Side-chain swaps in a minibinder against chorismate lyase

The target is chorismate lyase from Aliikangiella.

Target sequence: MNPQILALLCDRGSLTGRFKQVMGATPRLTKLSQGMQFVSPLERRVLGIRPRQMALVREIKMGKGEQNWLFARTVVPLRTLTGVARRISMLNDTPIGKILFGRHGAARSSMHVELTLDYPRSVAQFDLPTDQLLWQRRSIFEFDSGPLMVREVFLPDCPIYES

Starting binder: MEFRAEGEGMTFYRSEDPATGLYLAVTPDGVFLINGKRKTIDLIPESKAKFGPDSVIADLDGEKITFKRVQ

Predicted complex (target, then binder):
Amino acid sequence: MNPQILALLCDRGSLTGRFKQVMGATPRLTKLSQGMQFVSPLERRVLGIRPRQMALVREIKMGKGEQNWLFARTVVPLRTLTGVARRISMLNDTPIGKILFGRHGAARSSMHVELTLDYPRSVAQFDLPTDQLLWQRRSIFEFDSGPLMVREVFLPDCPIYES
Amino acid sequence: MEFRAEGEGMTFYRSEDPATGLYLAVTPDGVFLINGKRKTIDLIPESKAKFGPDSVIADLDGEKITFKRVQ
């Protein structure tokens, strides 16, 4: 694996700067959706969300021109939406990194990267081939108020797939 | 999976048992376990890794695995 690609996948900071370094361009962030939703069994189990409880879900994409490089899904349990983490509900086109890595931010307690088919169903909006394996990064961030999950899917147009 | 000894501020180590397909990447952002067979990368706690001059011993779920620096 190319060391630059590995460095991008393992980066514990903001991906915007890393994309600029690796891809030669700063991506544009677009909010796709944000609101209260029921979440997946995996997300419920990992975050301690009861089946009948909704969570704040924020989905965004990053890319340039007609290319989509990254899809991100953030799941925030209701118990977490207080204190510093409450500001997440107020984001629009601002990267969540400003809250995660700010002065009173959160610790990343885990990071798992996998080449997988098991990514959020809303990724289907990007018209992917059936059985398209994609790199996905799943991180848990811990605020004093509780955890949240960020799932980042590297889309096929992302230059990391160019050999 | 092919790795160079160094790149992007990273140092690579390979499990002494090549059949495992396991590597470590030691980076400014932490220590990462790379499973080449499963195509996974996991951040591991730095307390679970003990560094020698050309090796790292990682405690992975109670099993100690020796990794040697990639030449």

All structures and binding outcomes described here are computed predictions, not measurements.

1. Does F32V bind better or worse than the starting design, our first baseline? Binder F32, on strand 3, rests against target C10, R12 and M111. Binding is predicted to be worse. Valine reaches only C10, so it is probably too short to cover this patch.

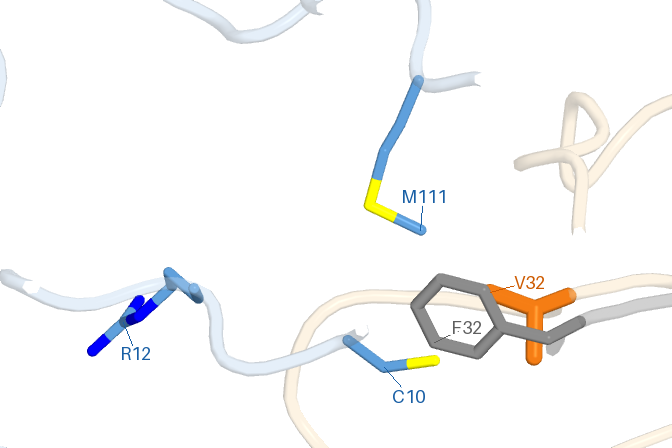
F32V, with the old side chain gray, the new one orange, and target C10, R12 and M111 blue. In every panel, a dashed line is a polar contact in that particular model; a bond that most other predictions lack is treated as absent in the text.

2. Is G7E likely to compromise the binder's hold? This loop glycine only grazes target P3. No, the predicted hold tightens, and the variant becomes the baseline. Glutamate packs against P3, and binder F3 gains contact with target L6. Having a side chain here may seat the loop better on the target helix.

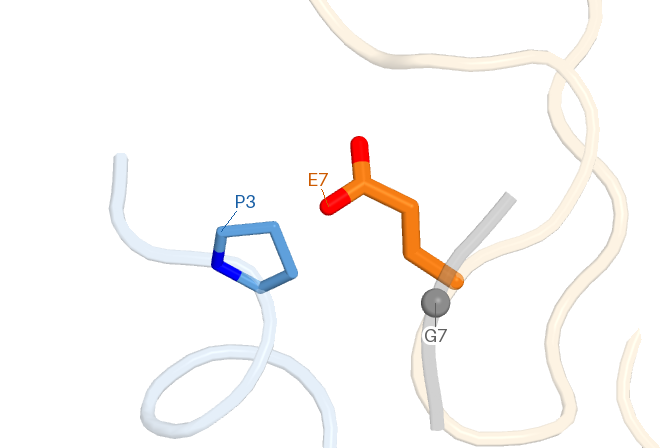
G7E beside target P3.

3. Would E7N+I41A bind less well than the baseline? Binder E7 touches target P3, while I41, on strand 4, nestles among target M1, L6, L9, C10 and V113. Yes, it is predicted to bind less well. N7 still touches P3, but A41 keeps only its backbone hydrogen bond with V113, and binder F32 loses target R12. The missing isoleucine packing is the likelier cause.

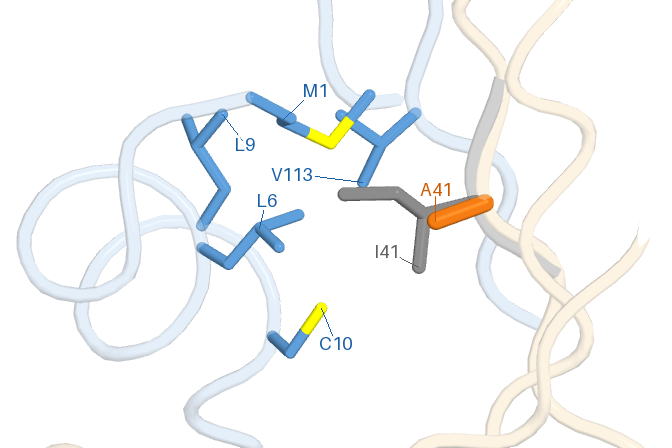
I41A with target M1, L6, L9, C10 and V113.

4. Does E8R+L43A bind better or worse? Binder E8, in a loop, lies against target P3 and Q4; L43, on strand 4, touches target R12 and pairs its backbone with M111. The prediction is worse. R8 keeps both contacts and A43 keeps the pairing, but neither A43 nor binder F32 packs against R12. Lost packing may be responsible, though the charge reversal could also matter.

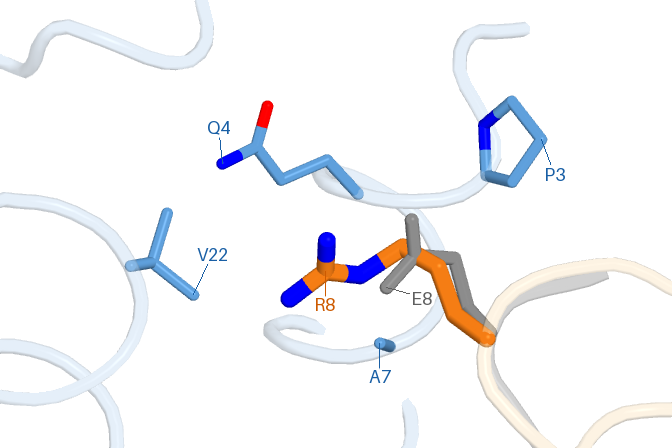
E8R with target P3, Q4, A7 and V22.

5. Would M1I+E8A loosen the hold? The binder's M1 just brushes the target's M1, and binder E8 meets target P3 and Q4. Probably not: the modelled hold stays about the same, and the baseline stands. The contacts persist, suggesting that position 8 does not need its negative charge.

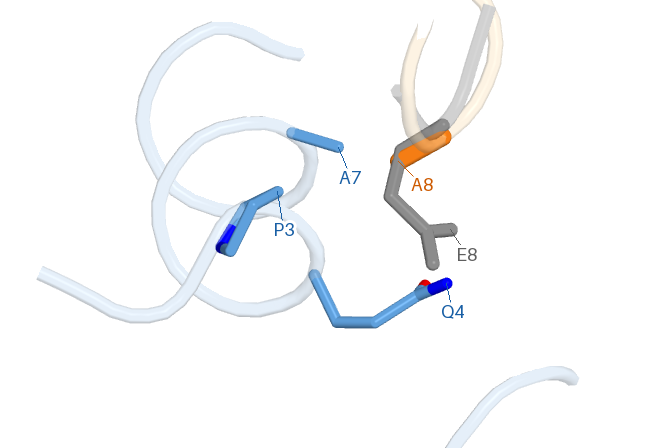
E8A with target P3, Q4 and A7.

6. Does I34V+K39D bind less well? Binder I34, on strand 3, touches target L6; K39, on strand 4, leans on target L115 and pairs with its backbone. Yes, predicted binding is far worse. No reliable bound arrangement emerges, so contacts cannot explain the result. Reduced packing or a poorly placed negative charge might contribute.

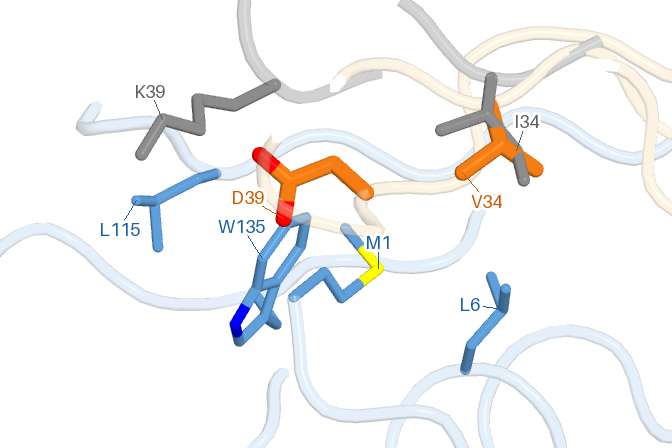
I34V+K39D laid onto the earlier design's pose, with target M1, L6, L115 and W135.

7. Is M1Q+M10F better or worse than the baseline? Binder M1 hardly reaches the target, while loop residue M10 lies along target P3, L6 and A7. It is predicted to bind better, and both swaps carry forward. Q1 has no lasting contact, and F10 covers L6, A7 and C10. Binder D29 also no longer sits close to the like charge of target D11. A ring that suits this hydrophobic helix face, and less repulsion, are plausible reasons, but neither swap is tested alone.

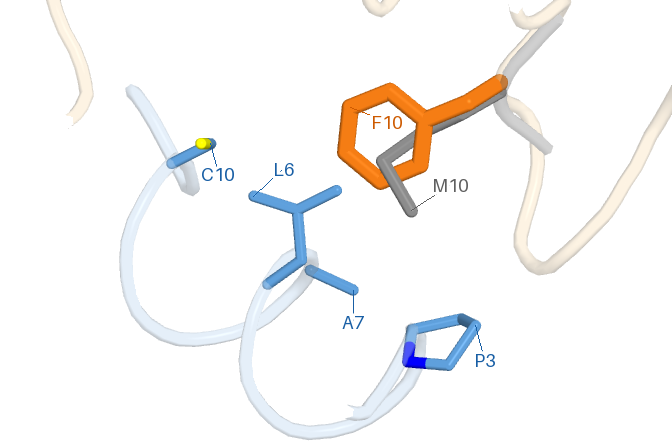
M10F with target P3, L6, A7 and C10.

8. Might G30S+K39N compromise the hold? Binder G30, on strand 3, skims target R12, and K39 pairs and packs with target L115. No, the hold is expected to tighten, making this the baseline. S30 hydrogen-bonds to R12, while N39 retains L115 and adds target W135. Either gain may help, even though binder L43 loses its packing against R12.

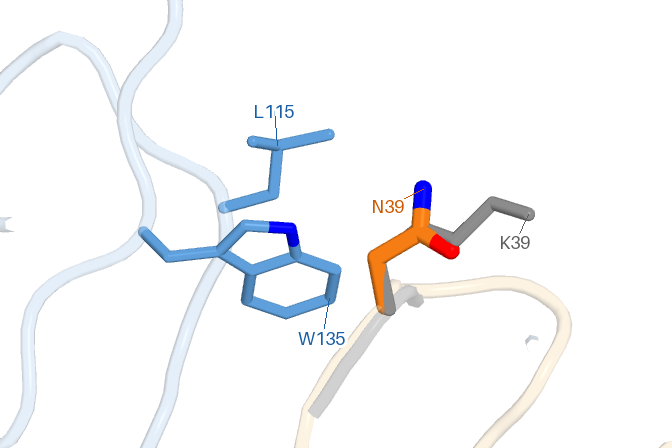
K39N with target L115 and W135.

9. Would F3Y+S15D bind less well? Binder F3, in a loop, touches target P3; S15, on strand 1, has no stable target contact. No, predicted binding is about the same, and neither swap is kept. Y3 retains P3 and hydrogen-bonds to the backbone of target M1, perhaps merely replacing a bond to water.

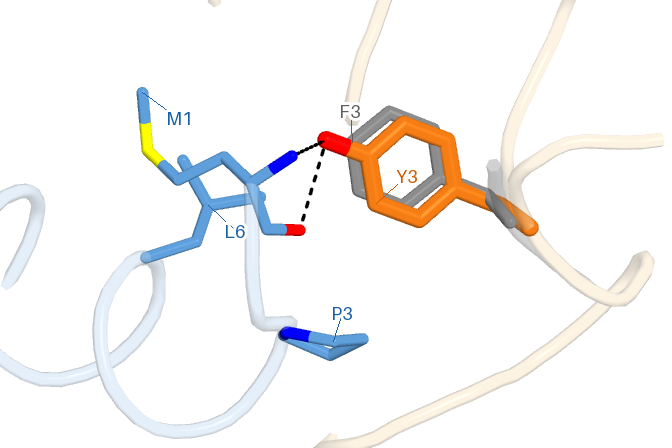
F3Y with target M1, P3 and L6.

10. Does F3V+F10M improve or worsen binding? Binder F3 rests on target P3, and F10 on target L6 and A7. Computed binding worsens. V3 loses its contact, while M10 touches L6, A7 and C10. Both swaps remove an aromatic surface beside the helix, and either loss could matter.

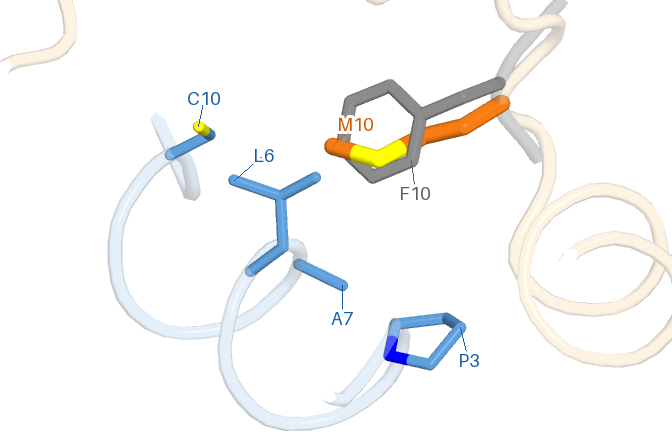
F10M with target P3, L6, A7 and C10.

11. Is F3Y+L60I likely to weaken the hold? Binder F3 meets target P3, whereas L60, on strand 6, has no regular partner on the target. No, the predicted hold is much the same, so the baseline stays. Y3 bonds to the backbone of target M1 and packs against M1 and P3, again with no evident benefit.

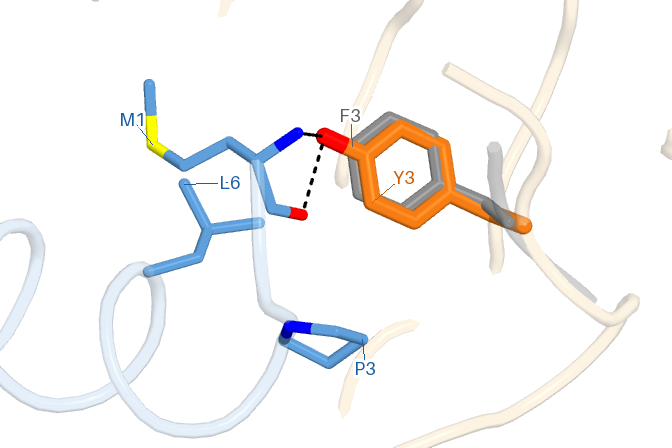
F3Y beside target M1, P3 and L6.

12. Does I41L bind less well? Binder I41 contacts target M1, L6, L9, C10 and V113. Yes, weaker binding is predicted. Leucine keeps C10, V113 and the backbone bond but misses M1, L6 and L9. The two side chains are equal in size, so the position of the branch probably determines the fit.

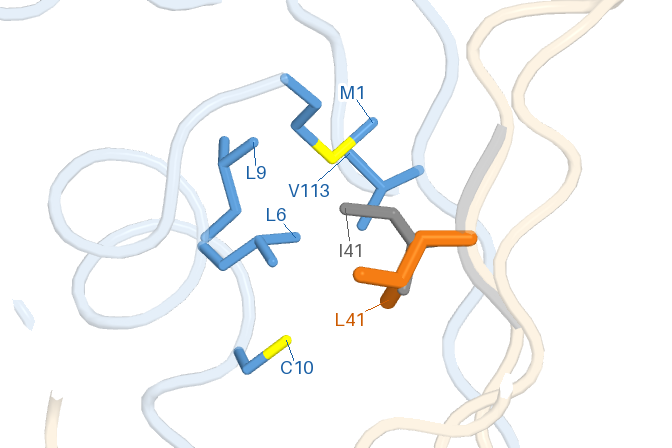
I41L with target M1, L6, L9, C10 and V113.

13. Would D17N+L33V bind better or worse? Neither binder D17, in a loop, nor L33, on strand 3, consistently touches the target. Predicted binding is about the same, and the baseline is unchanged. The new residues also stay out of the interface, which probably explains it.

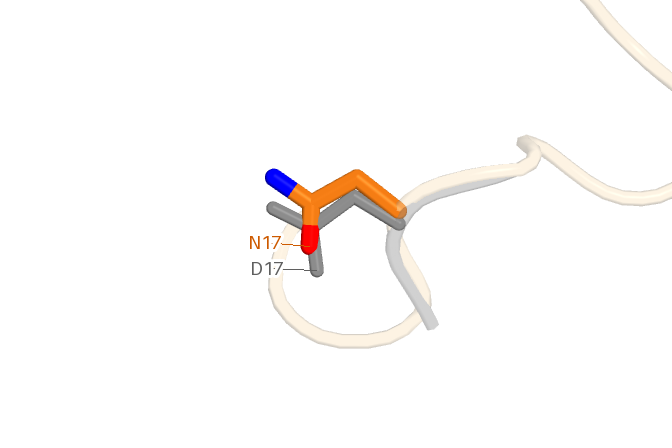
D17N, with no target residue close enough to draw.

14. Could F10Y+D42E compromise the hold? Binder F10 covers target L6 and A7; D42, on strand 4, packs against and hydrogen-bonds to target H112. Yes, the modelled hold weakens. Both new residues keep those contacts, and although binder I41 loses target L9, it also does so in variant 13 without penalty. The contacts offer no clear explanation.

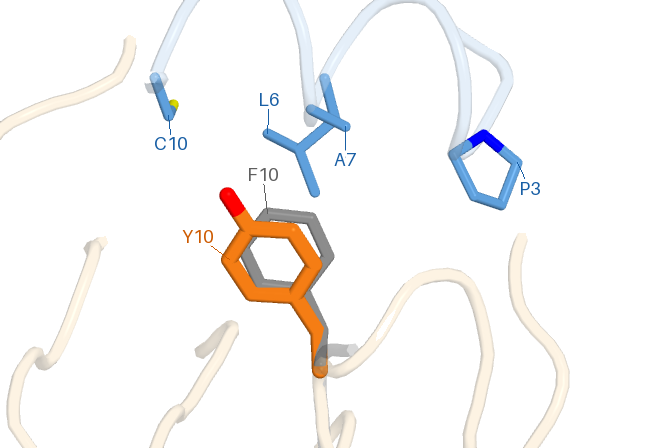
F10Y with target P3, L6, A7 and C10.

15. Would E8H+D42L bind less well? Binder E8 touches target P3 and Q4, and D42 bonds to target H112. Yes, it is expected to bind less well. H8 keeps its contacts, but L42 only grazes target M111 and H112, and binder T40 loses H112. Leucine's side chain cannot hydrogen-bond, making D42L the likelier cause.

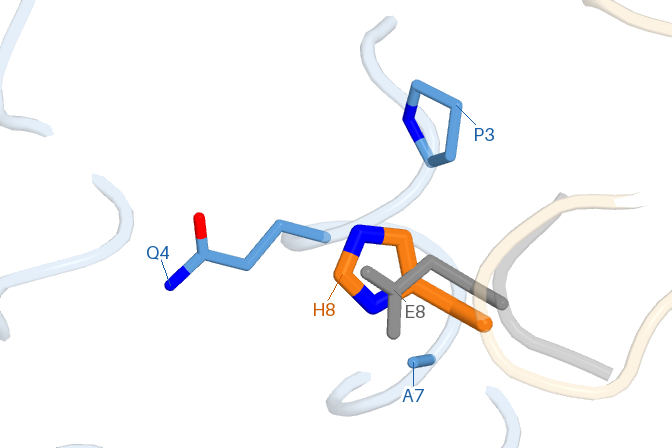
E8H with target P3, Q4 and A7.

16. Does E8A+Y23W bind better or worse? Binder E8 lies against target P3 and Q4, while Y23, on strand 2, makes no lasting target contact. Neither: the prediction is about level, and the swaps are not kept. A8 preserves both contacts, again suggesting that a small side chain suffices.

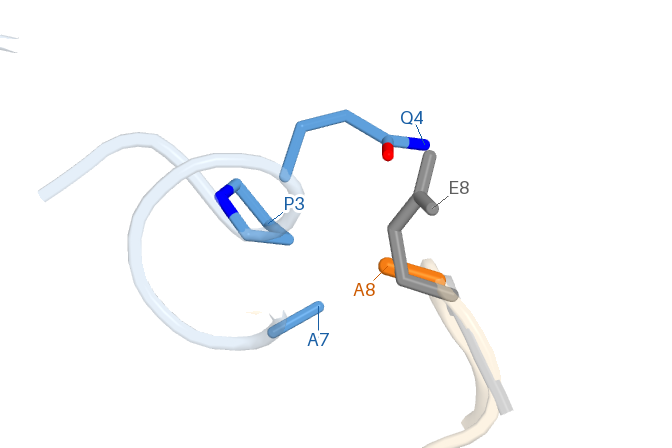
E8A beside target P3, Q4 and A7.

17. Would F32G loosen the hold? Binder F32 spans target C10, R12 and M111. Yes, the predicted hold is far weaker. Glycine makes no stable contact, and binder D29 and S30 lose their hydrogen bonds to R12. The ring probably both fills the patch and supports the neighbouring bonds.

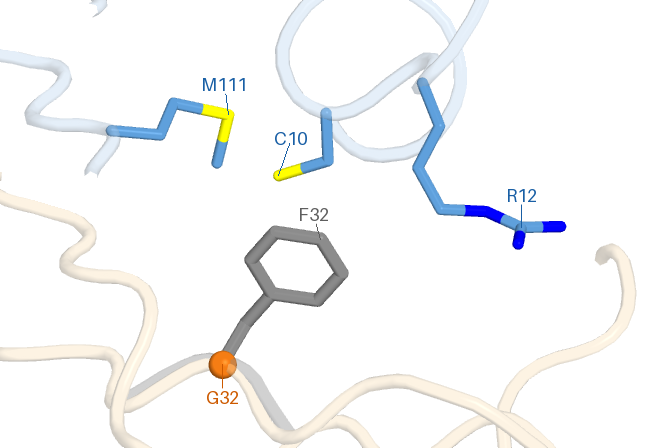
F32G with target C10, R12 and M111.

18. Does F10I+D29E bind less well? Binder F10 sits on target L6 and A7, and loop residue D29 makes a backbone hydrogen bond to target R12. Yes, predicted binding is far worse. Those contacts survive, but binder F3, N39 and I41 lose packing against target P3, L115 and L9, respectively. The binder may sit differently, though neither swap can be singled out.

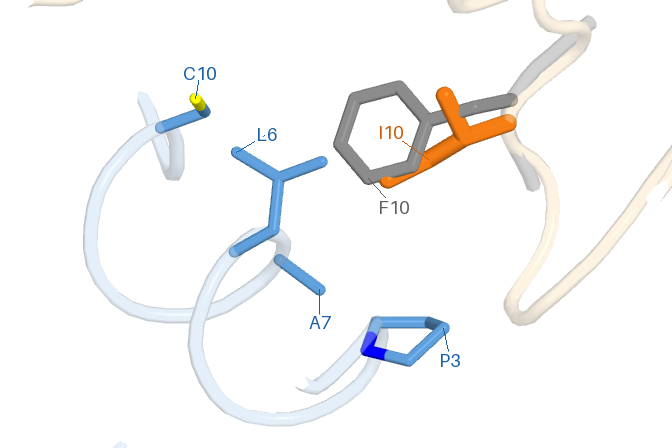
F10I with target P3, L6, A7 and C10.

The best design overall is variant 8, which carries M1Q+G7E+M10F+G30S+K39N and is predicted to bind far better than the start.

Final binder: QEFRAEEEGFTFYRSEDPATGLYLAVTPDSVFLINGKRNTIDLIPESKAKFGPDSVIADLDGEKITFKRVQ

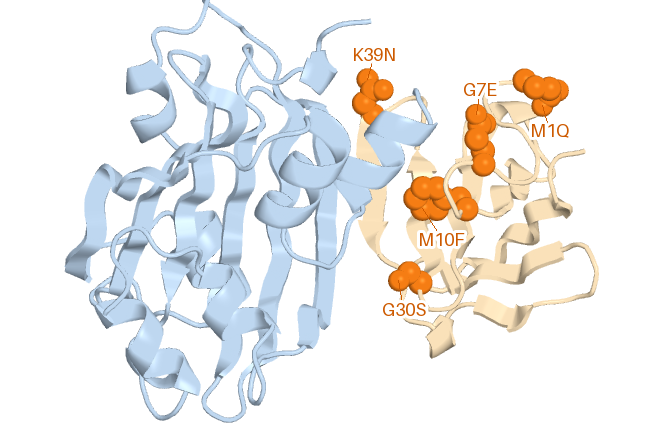
The final complex, with the target pale blue, the binder pale orange, and side chains that differ from the start as orange spheres.

The predictions favor a binder whose strand 4 pairs with the backbone of target M111, V113 and L115 while hydrophobic side chains cover the target helix from P3 to C10. Single swaps give the clearest preferences: phenylalanine at binder position 32 against target C10, R12 and M111, isoleucine at 41 between the target's helix and strand, and glutamate over glycine at 7 beside target P3.

With less certainty, paired swaps favor phenylalanine at binder position 10, an aromatic ring at 3, serine at 30 to bond with target R12, asparagine at 39 beside target L115 and W135, aspartate at 42 to bond with target H112, and leucine at 43. Position 8 tolerates alanine, and swaps away from the interface show no benefit. The predictions argue against shrinking binder F32, shortening or rebranching I41, and the combinations I34V+K39D and F10I+D29E.